Student: The target here is the DM2 domain-containing protein from Spermatophyta, and its site poses a mixed chemical problem. A greasy patch (Val56, Trp60, Met95, Phe96) lies near Leu31, Leu32 and the polar Asn53, while Lys57, Arg75 and Arg109 add positive charge. A binder must cover the grease and still satisfy the polar and charged groups. The binder is a nanobody, and both chains are numbered straight along the sequence.

Target sequence: MSRVFGGCRVLMAAAKAEAASPAPEKMKSGLLKPQSISPALKKFVGVPEISRNEAVKKIWEHIKLNQLQDPANKRQIHCDDKLKSILDGRDKVGMFEISGLLASHFPKRK

Starting nanobody, the first reference: DVQLVESGGGLVQPGGSLRLSCAASESGFFVFFMAWYRQGPGEQRELVAVIDVDGRSDYADSVKGRFTISRDNAKNMVYLLMSNLRPEDTAVYYCNRLGFGPWGQGTQVTVSS

Co-folded model of the target and the binder:
């Protein structure tokens, strides 16, 4: 006799369907376009071109991995040496300051 | 984990309007571009609208002029105002940070006479 139904436990939690990966971006938009970036940002992200949103995503991956958010104030980021190299040497930055500080690493927008 | 809850879907007649809402679990969500996607019956999920941190937006050609994405960072909300709805807009609509998974359950929009 085979085992009892394998889904009888809270298998939704244990065998939960991992949500599908992000849908491909098929929209033609300048907001989505990878651009050439500064040498410092290239060193940080590891690619020669990247979109602004993807650069922010890589920065936040780094912040989370290294636990750089202030535990008492998650809006404040304590920069390590890698972040300082691309965020104007700042020791601390606000979470909403990051996109503006990245502007110097990208070509100027029209 | 960041949580997203879509709402505001429903049954509407052609030419009608709906406003979809997306609530995020934390305020830091809005350091990213935000997007609405949709998945029609038997179709792949497609990006329909995007909005950057500064409020600039863009749209798929099929919805341009009819849909408006907006964000309210103070309320941890993203919206999609849909106007002049057509039967081909029938889909489950999902919000997310642009380029992220996993997906929420979405909100069903049905445009039918």
């Amino acid at each position: 006799m085979s085992r009892v139904f394998g889904g009888c436990r809270v298998l939704m939690a244990a065998a939960k369907a991992e949500a599908a990966s992000p849908a491909p971006e098929k929209m033609k938009s300048g907001l989505l376009k990878p651009q050439s970036i500064s040498p410092a940002l290239k060193k940080f992200v590891g690619v020669p071109e990247i979109s602004r949103n993807e650069a922010v995503k890589k920065i936040w991956e780094h912040i989370k991995l290294n636990q750089l958010q202030d535990p008492a104030n998650k809006r404040q980021i304590h920069c390590d040496d890698k972040l300082k190299s691309i965020l104007d040497g700042r020791d601390k930055v606000g979470m909403f300051e990051i996109s503006g500080l990245l502007a110097s690493h990208f070509p100027k927008r029209k | 984990d960041v949580q997203l809850v879509e709402s505001g879907g429903g049954l509407v007649q052609p030419g009608g309007s709906l406003r979809l809402s997306c609530a995020a679990s934390e305020s830091g969500f809005f350091v990213f571009f935000m997007a609405w996607y949709r998945q029609g019956p038997g179709e792949q999920r497609e990006l329909v609208a995007v909005i950057d941190v500064d409020g600039r937006s863009d749209y798929a050609d099929s919805v341009k002029g009819r849909f408006t994405i907006s964000r309210d960072n103070a309320k941890n909300m993203v919206y999609l105002l849909m106007s002049n709805l057509r039967p081909e807009d029938t889909a489950v609509y999902y919000c997310n940070r642009l380029g992220f998974g996993p997906w929420g359950q979405g909100t069903q929009v049905t445009v039918s006479s």

Tutor: One caution first: no laboratory affinity measurement supports any verdict here, because structures and outcomes alike are computed. In the starting model, CDR1 covers most of the greasy patch, CDR2 places Asp52 against target Arg109 in a salt bridge, and CDR3 lies near Asn53 and Lys57.

Student: The first mutant combines Phe32 to Leu in CDR1 with Leu98 to Phe and Gly99 to Thr in CDR3. What happens?

Tutor: The combination is predicted to be strongly harmful, so the reference stays. Before the change, Phe32 packs against target Val56, Lys57 and Trp60, while the backbones of Leu98 and Gly99 hydrogen-bond to Asn53 and Lys57. The mutant has no reliably modelled placement, so its new contacts can't be read, nor can the harm be assigned to one substitution.

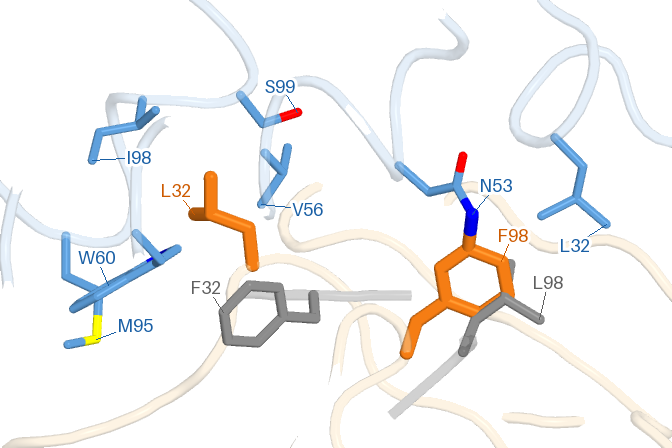
Phe32 to Leu and Leu98 to Phe, with the old side chains gray, the new ones orange and target residues including Leu32, Asn53, Val56 and Trp60 blue. Here and below, any dashes link polar atoms that lie close in one sampled model; the text follows the consensus of the predictions, so the two can differ.

Student: Next, Gly101 to Thr, late in CDR3. The glycine only grazes target Ala20 and Pro22. Does a side chain help there?

Tutor: This substitution is predicted to be harmful, and the reference is unchanged. Thr101 does gain contact with target Ser21 and Pro22, so the contacts don't explain the result. Perhaps the added bulk is poorly accommodated.

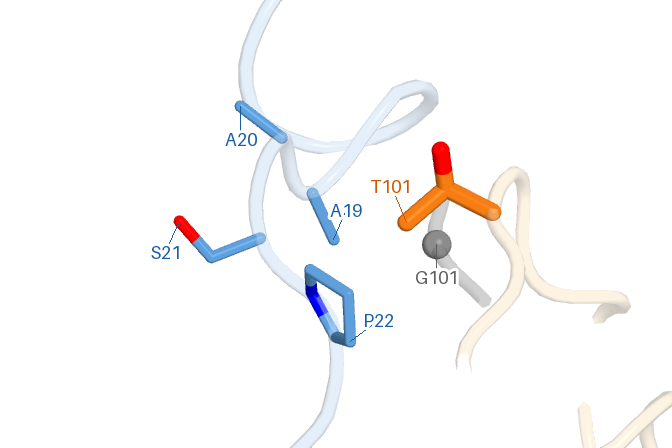
Gly101 to Thr, with target Ala19, Ala20, Ser21 and Pro22.

Student: What about Phe33 to Ile, in CDR1? The phenylalanine packs on target Leu31 and Asn53, and its backbone hydrogen-bonds to Asn53.

Tutor: The predicted effect is negative, and Phe33 stays. Ile33 still touches Leu31 and Asn53, but the backbone hydrogen bond is gone. The binder also shifts: Val50 gains target Met27, while Trp103 loses Pro22. The lost hydrogen bond is a plausible contributor.

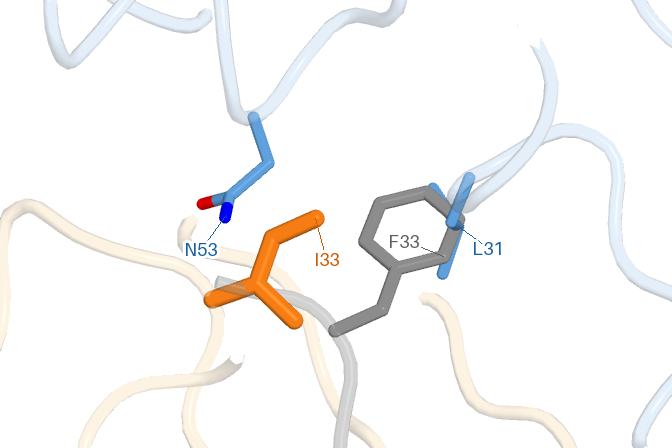
Phe33 to Ile, with target Leu31 and Asn53.

Student: Val31 to Gly, also in CDR1, is next. The valine sits against Trp60, Met95 and Phe96 of the target.

Tutor: That is predicted to be strongly harmful, and the reference keeps Val31. No dependable placement emerges for the mutant. Glycine has no side chain with which to cover this greasy patch, which probably accounts for much of the loss.

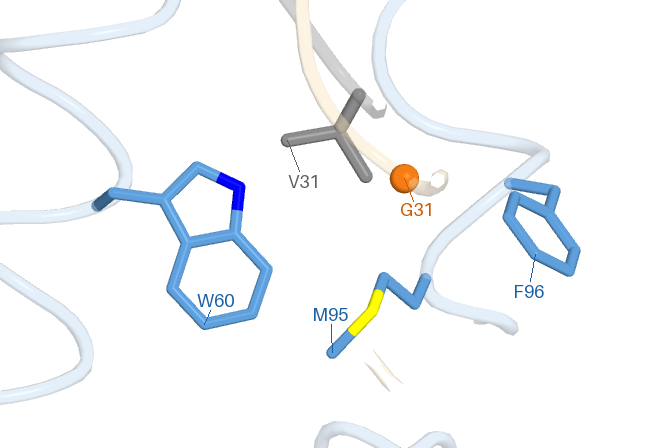
Val31 to Gly, with target Trp60, Met95 and Phe96.

Student: Now three together: Phe33 to Tyr in CDR1, with Phe100 to Glu and Gly101 to Phe in CDR3. Phe100 normally lies against target Lys57.

Tutor: Together they are predicted to be harmful, so none is kept. Tyr33 preserves the contacts of Phe33, Glu100 forms a salt bridge with Lys57, and Phe101 packs on Pro22. Yet the backbone hydrogen bonds from Leu98 to Asn53 and from Gly99 to Lys57 disappear. Their loss may outweigh the new charge pair, though the three substitutions can't be separated.

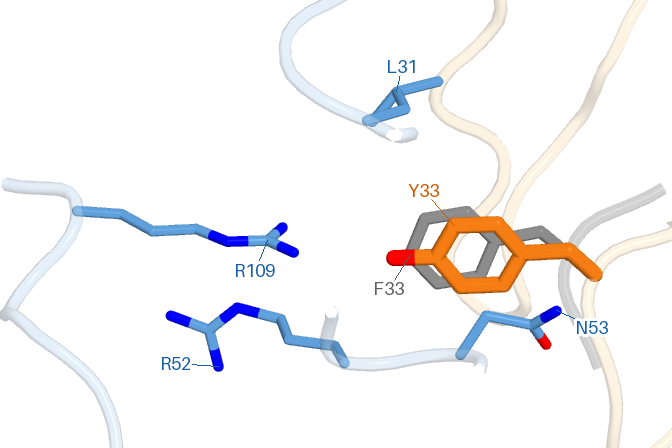
Phe33 to Tyr, with target Leu31, Arg52, Asn53 and Arg109.

Student: And Phe33 to Leu by itself?

Tutor: It, too, is predicted to be harmful, leaving the reference as it was. Leu33 keeps the backbone hydrogen bond to Asn53 but trades target Leu31 for Leu32. Val50 gains Met27, and Trp103 loses Pro22. These exchanges give no clear reason for the result.

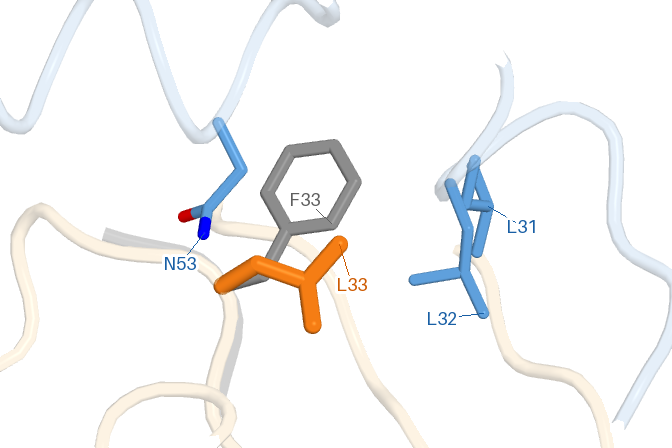
Phe33 to Leu, with the old binder laid onto the new pose and target Leu31, Leu32 and Asn53 shown.

Student: The next mutant joins Gly28 to Ser and Phe33 to Ile in CDR1 with Leu98 to Val in CDR3. How does this set fare?

Tutor: The set is predicted to be helpful, and all three substitutions enter the reference. Ser28 packs on target Trp60, where glycine only brushed Met95. Ile33 keeps its backbone hydrogen bond to Asn53 this time, and Val98 retains its own while adding contact with Leu32. The pose shifts, costing the hydrogen bonds from Ser27 to Arg75 and from Gly99 to Lys57. A better joint fit against the leucines is possible, but credit belongs to the set.

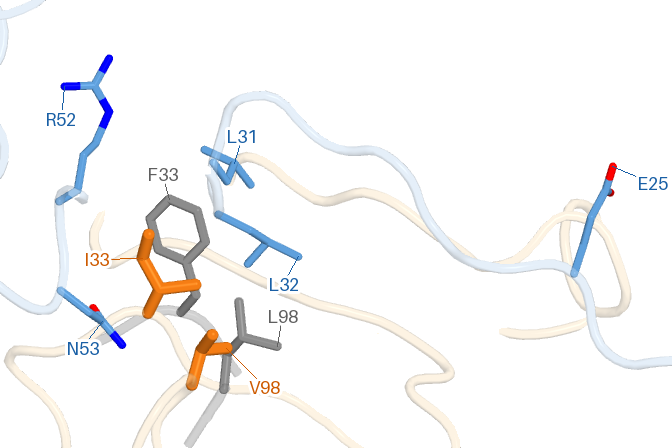
Phe33 to Ile and Leu98 to Val, with target Leu31, Leu32, Asn53 and neighbors.

Student: On this new reference, Phe32 to Val is tried. Phe32 now packs on target Asn53, Val56 and Lys57.

Tutor: The predicted effect is strongly negative, so Phe32 remains. Val32 holds on to Val56 and Lys57 but loses Asn53. Ser27 regains its hydrogen bond to Arg75, without rescuing the mutant. Valine is smaller and not aromatic, so it likely fills this spot less well.

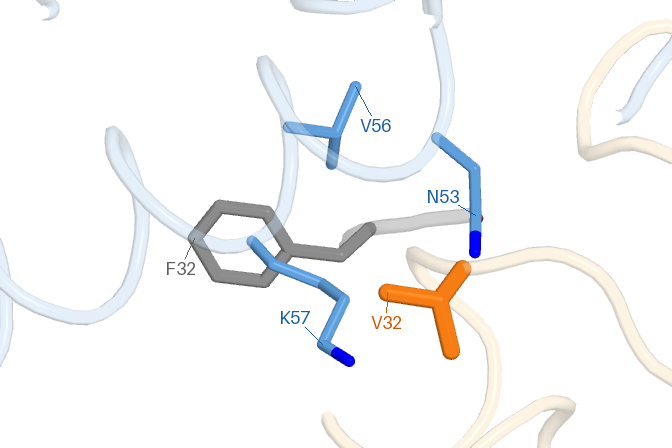
Phe32 to Val, with target Asn53, Val56 and Lys57.

Student: Then Arg97 to Gln, at the start of CDR3. The arginine makes only slight contact with target Asn53.

Tutor: This is predicted to be harmful, and Arg97 stays. Gln97 has no lasting contact with the target. The pose moves as well, and Val98 loses its backbone hydrogen bond to Asn53, a likely part of the cost, even as Phe32 regains Trp60.

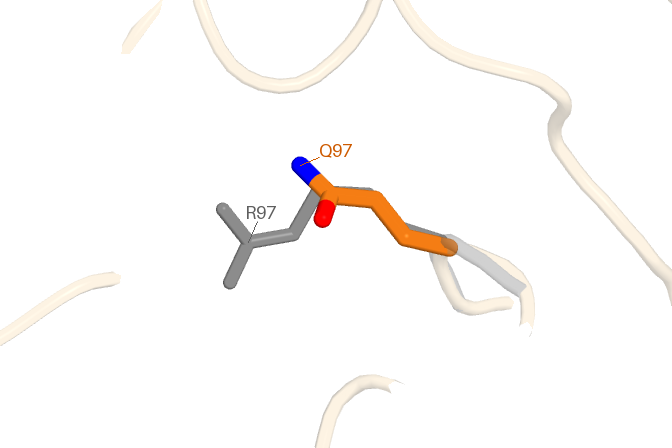
Arg97 to Gln, with the old binder laid onto the new pose and no target residue close enough to be drawn.

Student: Another triple: Phe32 to Leu and Ile33 to Val in CDR1, plus Asp58 to Met in CDR2. Asp58 hydrogen-bonds to target Ser29.

Tutor: The triple is predicted to be harmful, and the reference is retained. Leu32 and Val33 keep the earlier contacts, and Val33 adds Leu32 of the target. Met58, however, packs on Met27 instead of holding Ser29. An uncharged, greasy side chain can't replace that polar link, which may matter, but the blame remains shared.

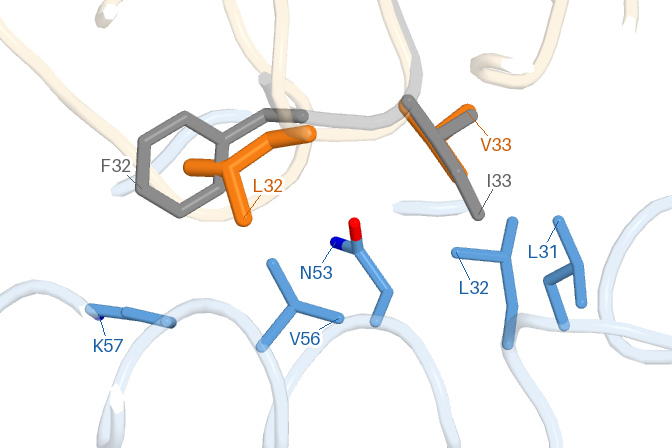
Phe32 to Leu and Ile33 to Val, with the old binder laid onto the new pose and target Leu31, Leu32, Asn53, Val56 and Lys57 shown.

Student: What do Ser27 to Glu, Val31 to His and Val53 to Ala do together? The first two are in CDR1, the third in CDR2.

Tutor: They are predicted to be strongly harmful, so all three are dropped. Glu27 makes no salt bridge with Arg75. His31 keeps Trp60 but loses Met95 and Phe96, and Ala53 gives up Phe96 and Ser99. A new salt bridge from Asp54 to Arg109 doesn't compensate. Less greasy cover over the patch is a reasonable suspect, though no single substitution is isolated.

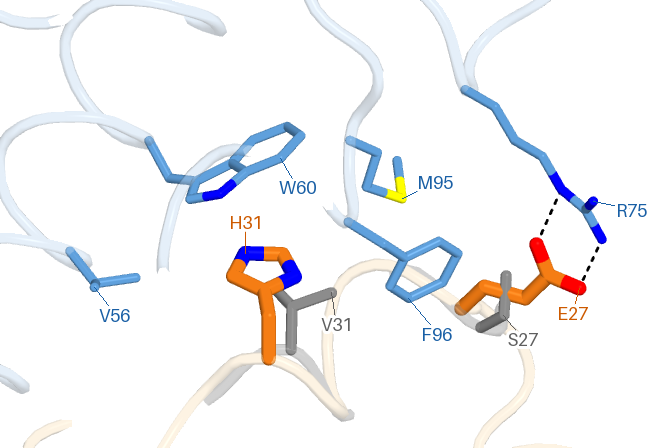
Ser27 to Glu and Val31 to His, with the old binder laid onto the new pose and target Val56, Trp60, Arg75, Met95 and Phe96 shown.

Student: Next come Ser27 to Ala, Arg56 to Asn in CDR2 and Phe100 to Pro in CDR3. Arg56 sits near Arg109, a like charge.

Tutor: This mutant is also predicted to be strongly harmful, and the reference holds. Asn56 removes the like charge and packs on target Leu31, while Ala27 loses its slight touch on Arg75. Pro100 no longer reaches Lys57. That lost packing may contribute, but the three changes remain entangled.

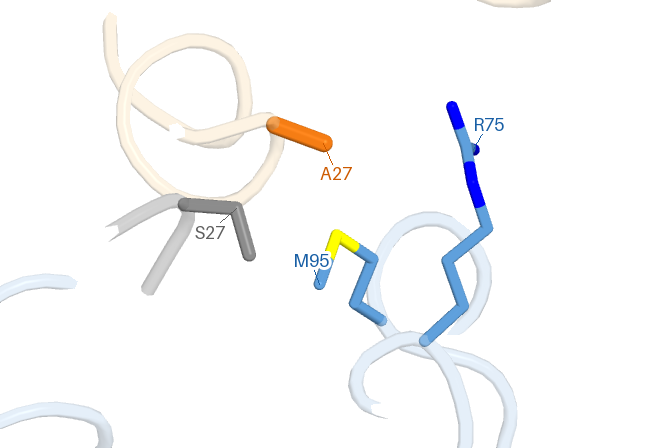
Ser27 to Ala, with target Arg75 and Met95.

Student: Phe29 to Ala is a curious one, since this CDR1 phenylalanine has no steady contact with the target.

Tutor: It is predicted to be helpful, and Ala29 joins the reference. Alanine doesn't touch the target either. The pose shifts, so that Phe32 regains Trp60, Ile33 reaches Leu32 and Arg56 packs on Leu31, while Ser28 loses Trp60 and Val50 loses Leu32. Any benefit must be indirect, and the contacts don't establish how it arises.

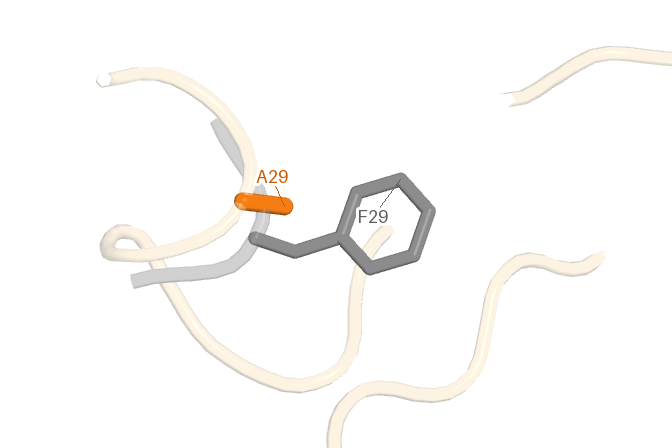
Phe29 to Ala, with the old binder laid onto the new pose and no target residue close enough to be drawn.

Student: How about Val31 to Ile, Ile33 to Phe and Val98 to Leu at once?

Tutor: The trio is predicted to be strongly harmful and is not adopted. Ile31 keeps every contact of Val31. Phe33 loses target Leu32, Leu98 loses its backbone hydrogen bond to Asn53, and Gly99 loses the one to Lys57. Those two missing bonds offer a plausible reason, without singling out a substitution.

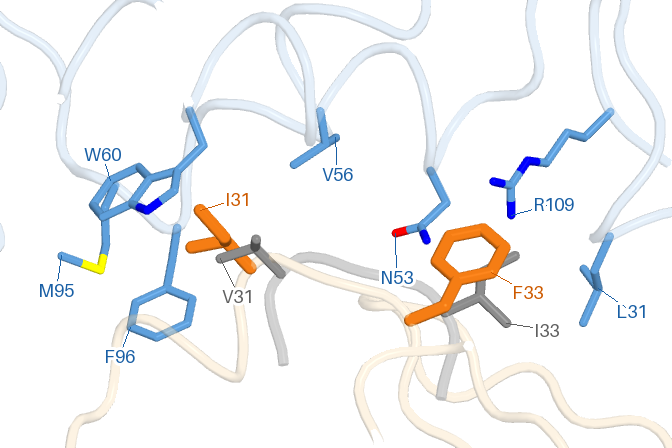
Val31 to Ile and Ile33 to Phe, with target Leu31, Asn53, Val56, Trp60, Met95, Phe96 and Arg109.

Student: Phe32 to Val returns, now on the reference with Ala29, where Phe32 packs on Val56, Lys57 and Trp60.

Tutor: Once more it is predicted to be strongly harmful, so Phe32 stays. Val32 only skims Asn53, Val56 and Lys57. New hydrogen bonds to Arg75 from Asn73 and Asn76 don't make up for it. The smaller side chain probably leaves the greasy surface poorly covered.

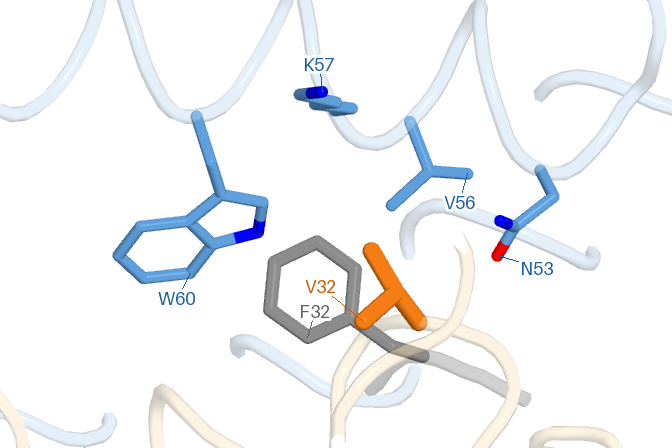
Phe32 to Val, with target Asn53, Val56, Lys57 and Trp60.

Student: And Tyr59 to Met, in CDR2? The tyrosine lies at the edge, near target Met27.

Tutor: The substitution is predicted to be harmless, with essentially no change, and the reference keeps Tyr59. Both side chains make only marginal contact with Met27, so little seems to depend on this position.

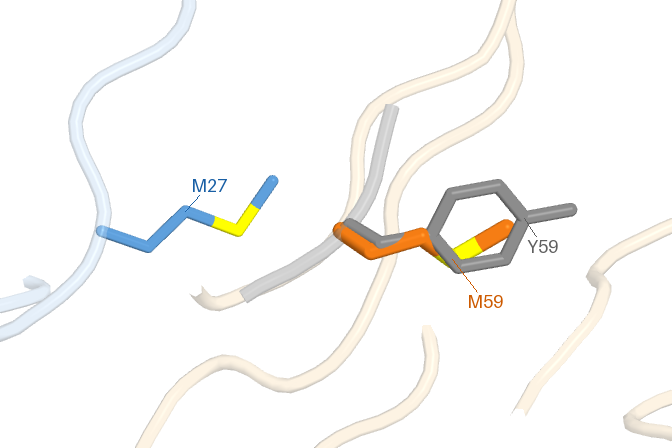
Tyr59 to Met, with target Met27.

Student: What of Phe30 to Ile, in CDR1, where the phenylalanine packs on target Phe96?

Tutor: This one is predicted to be neutral, and Phe30 is retained. Ile30 still packs on Phe96, and Ser27 picks up contacts with Arg75, Met95 and Phe96. Either greasy side chain apparently serves here.

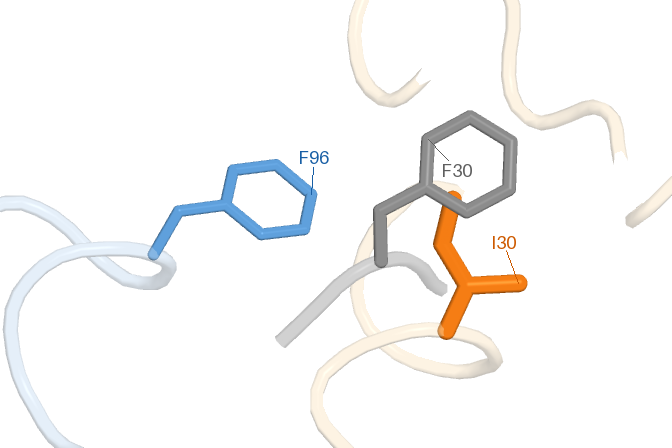
Phe30 to Ile, with target Phe96.

Student: Finally, Val31 to Ile alone. Val31 touches target Val56, Trp60, Met95 and Phe96.

Tutor: Alone, it is predicted to be helpful, and Ile31 enters the reference. It keeps all four contacts; Ser28 regains Trp60, and Asp54 gains a salt bridge with Arg109, while Val53 loses Phe96. Isoleucine is slightly larger than valine, so it may cover the patch more fully.

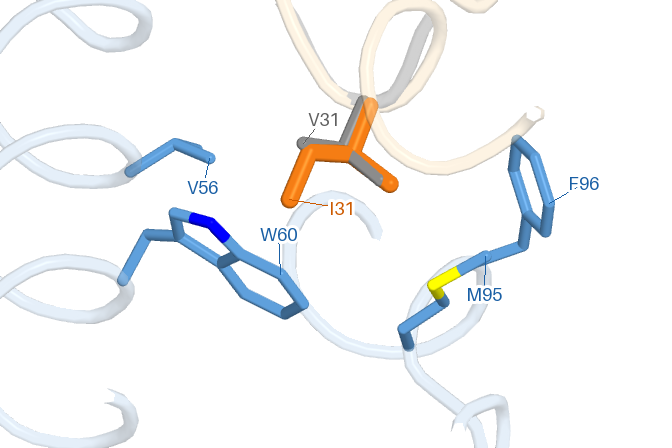
Val31 to Ile, with target Val56, Trp60, Met95 and Phe96.

Student: Which design finishes best?

Tutor: The last reference does, and it is predicted to be far better than the start. It carries Gly28 to Ser, Phe29 to Ala, Val31 to Ile, Phe33 to Ile and Leu98 to Val.

Final nanobody: DVQLVESGGGLVQPGGSLRLSCAASESSAFIFIMAWYRQGPGEQRELVAVIDVDGRSDYADSVKGRFTISRDNAKNMVYLLMSNLRPEDTAVYYCNRVGFGPWGQGTQVTVSS

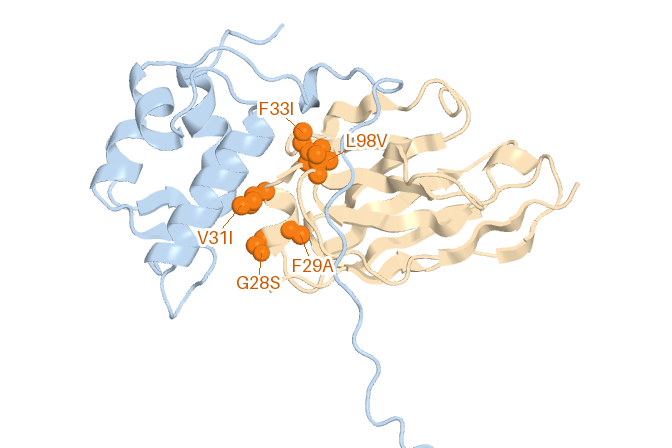
The whole final complex, with the target pale blue, the binder pale orange and the side chains that differ from the start as orange spheres.

Student: What, then, does this target want from a binder?

Tutor: The predictions favor a greasy CDR1 core. Position 31 wants a branched, greasy side chain, with isoleucine ahead of valine; glycine fares badly, as does histidine within a triple. Position 32 wants phenylalanine: valine fails twice, and leucine appears only in losing combinations. Position 30 accepts phenylalanine or isoleucine.

Position 33 depends on context. Isoleucine is harmful alone in the starting design but part of a helpful set with Ser28 and Val98, so the predictions favor choosing 33 and 98 together. They also favor keeping the backbone hydrogen bonds from 33 and 98 to Asn53, and from Gly99 to Lys57, although one helpful mutant does lose the last of these.

Around the edge, acidic Asp52 and Asp54 suit Arg109, and Asp58 suits Ser29, though only Asp58 is ever replaced, and then within a triple. Phe100 against Lys57 looks worth keeping, on evidence that is likewise entangled. Arg97 is better left alone, as is Gly101, where added bulk accompanies harm both times. Above all, the predictions warn against trading greasy cover or backbone hydrogen bonds for one new contact: several mutants gain a salt bridge or a packing partner and still fare worse.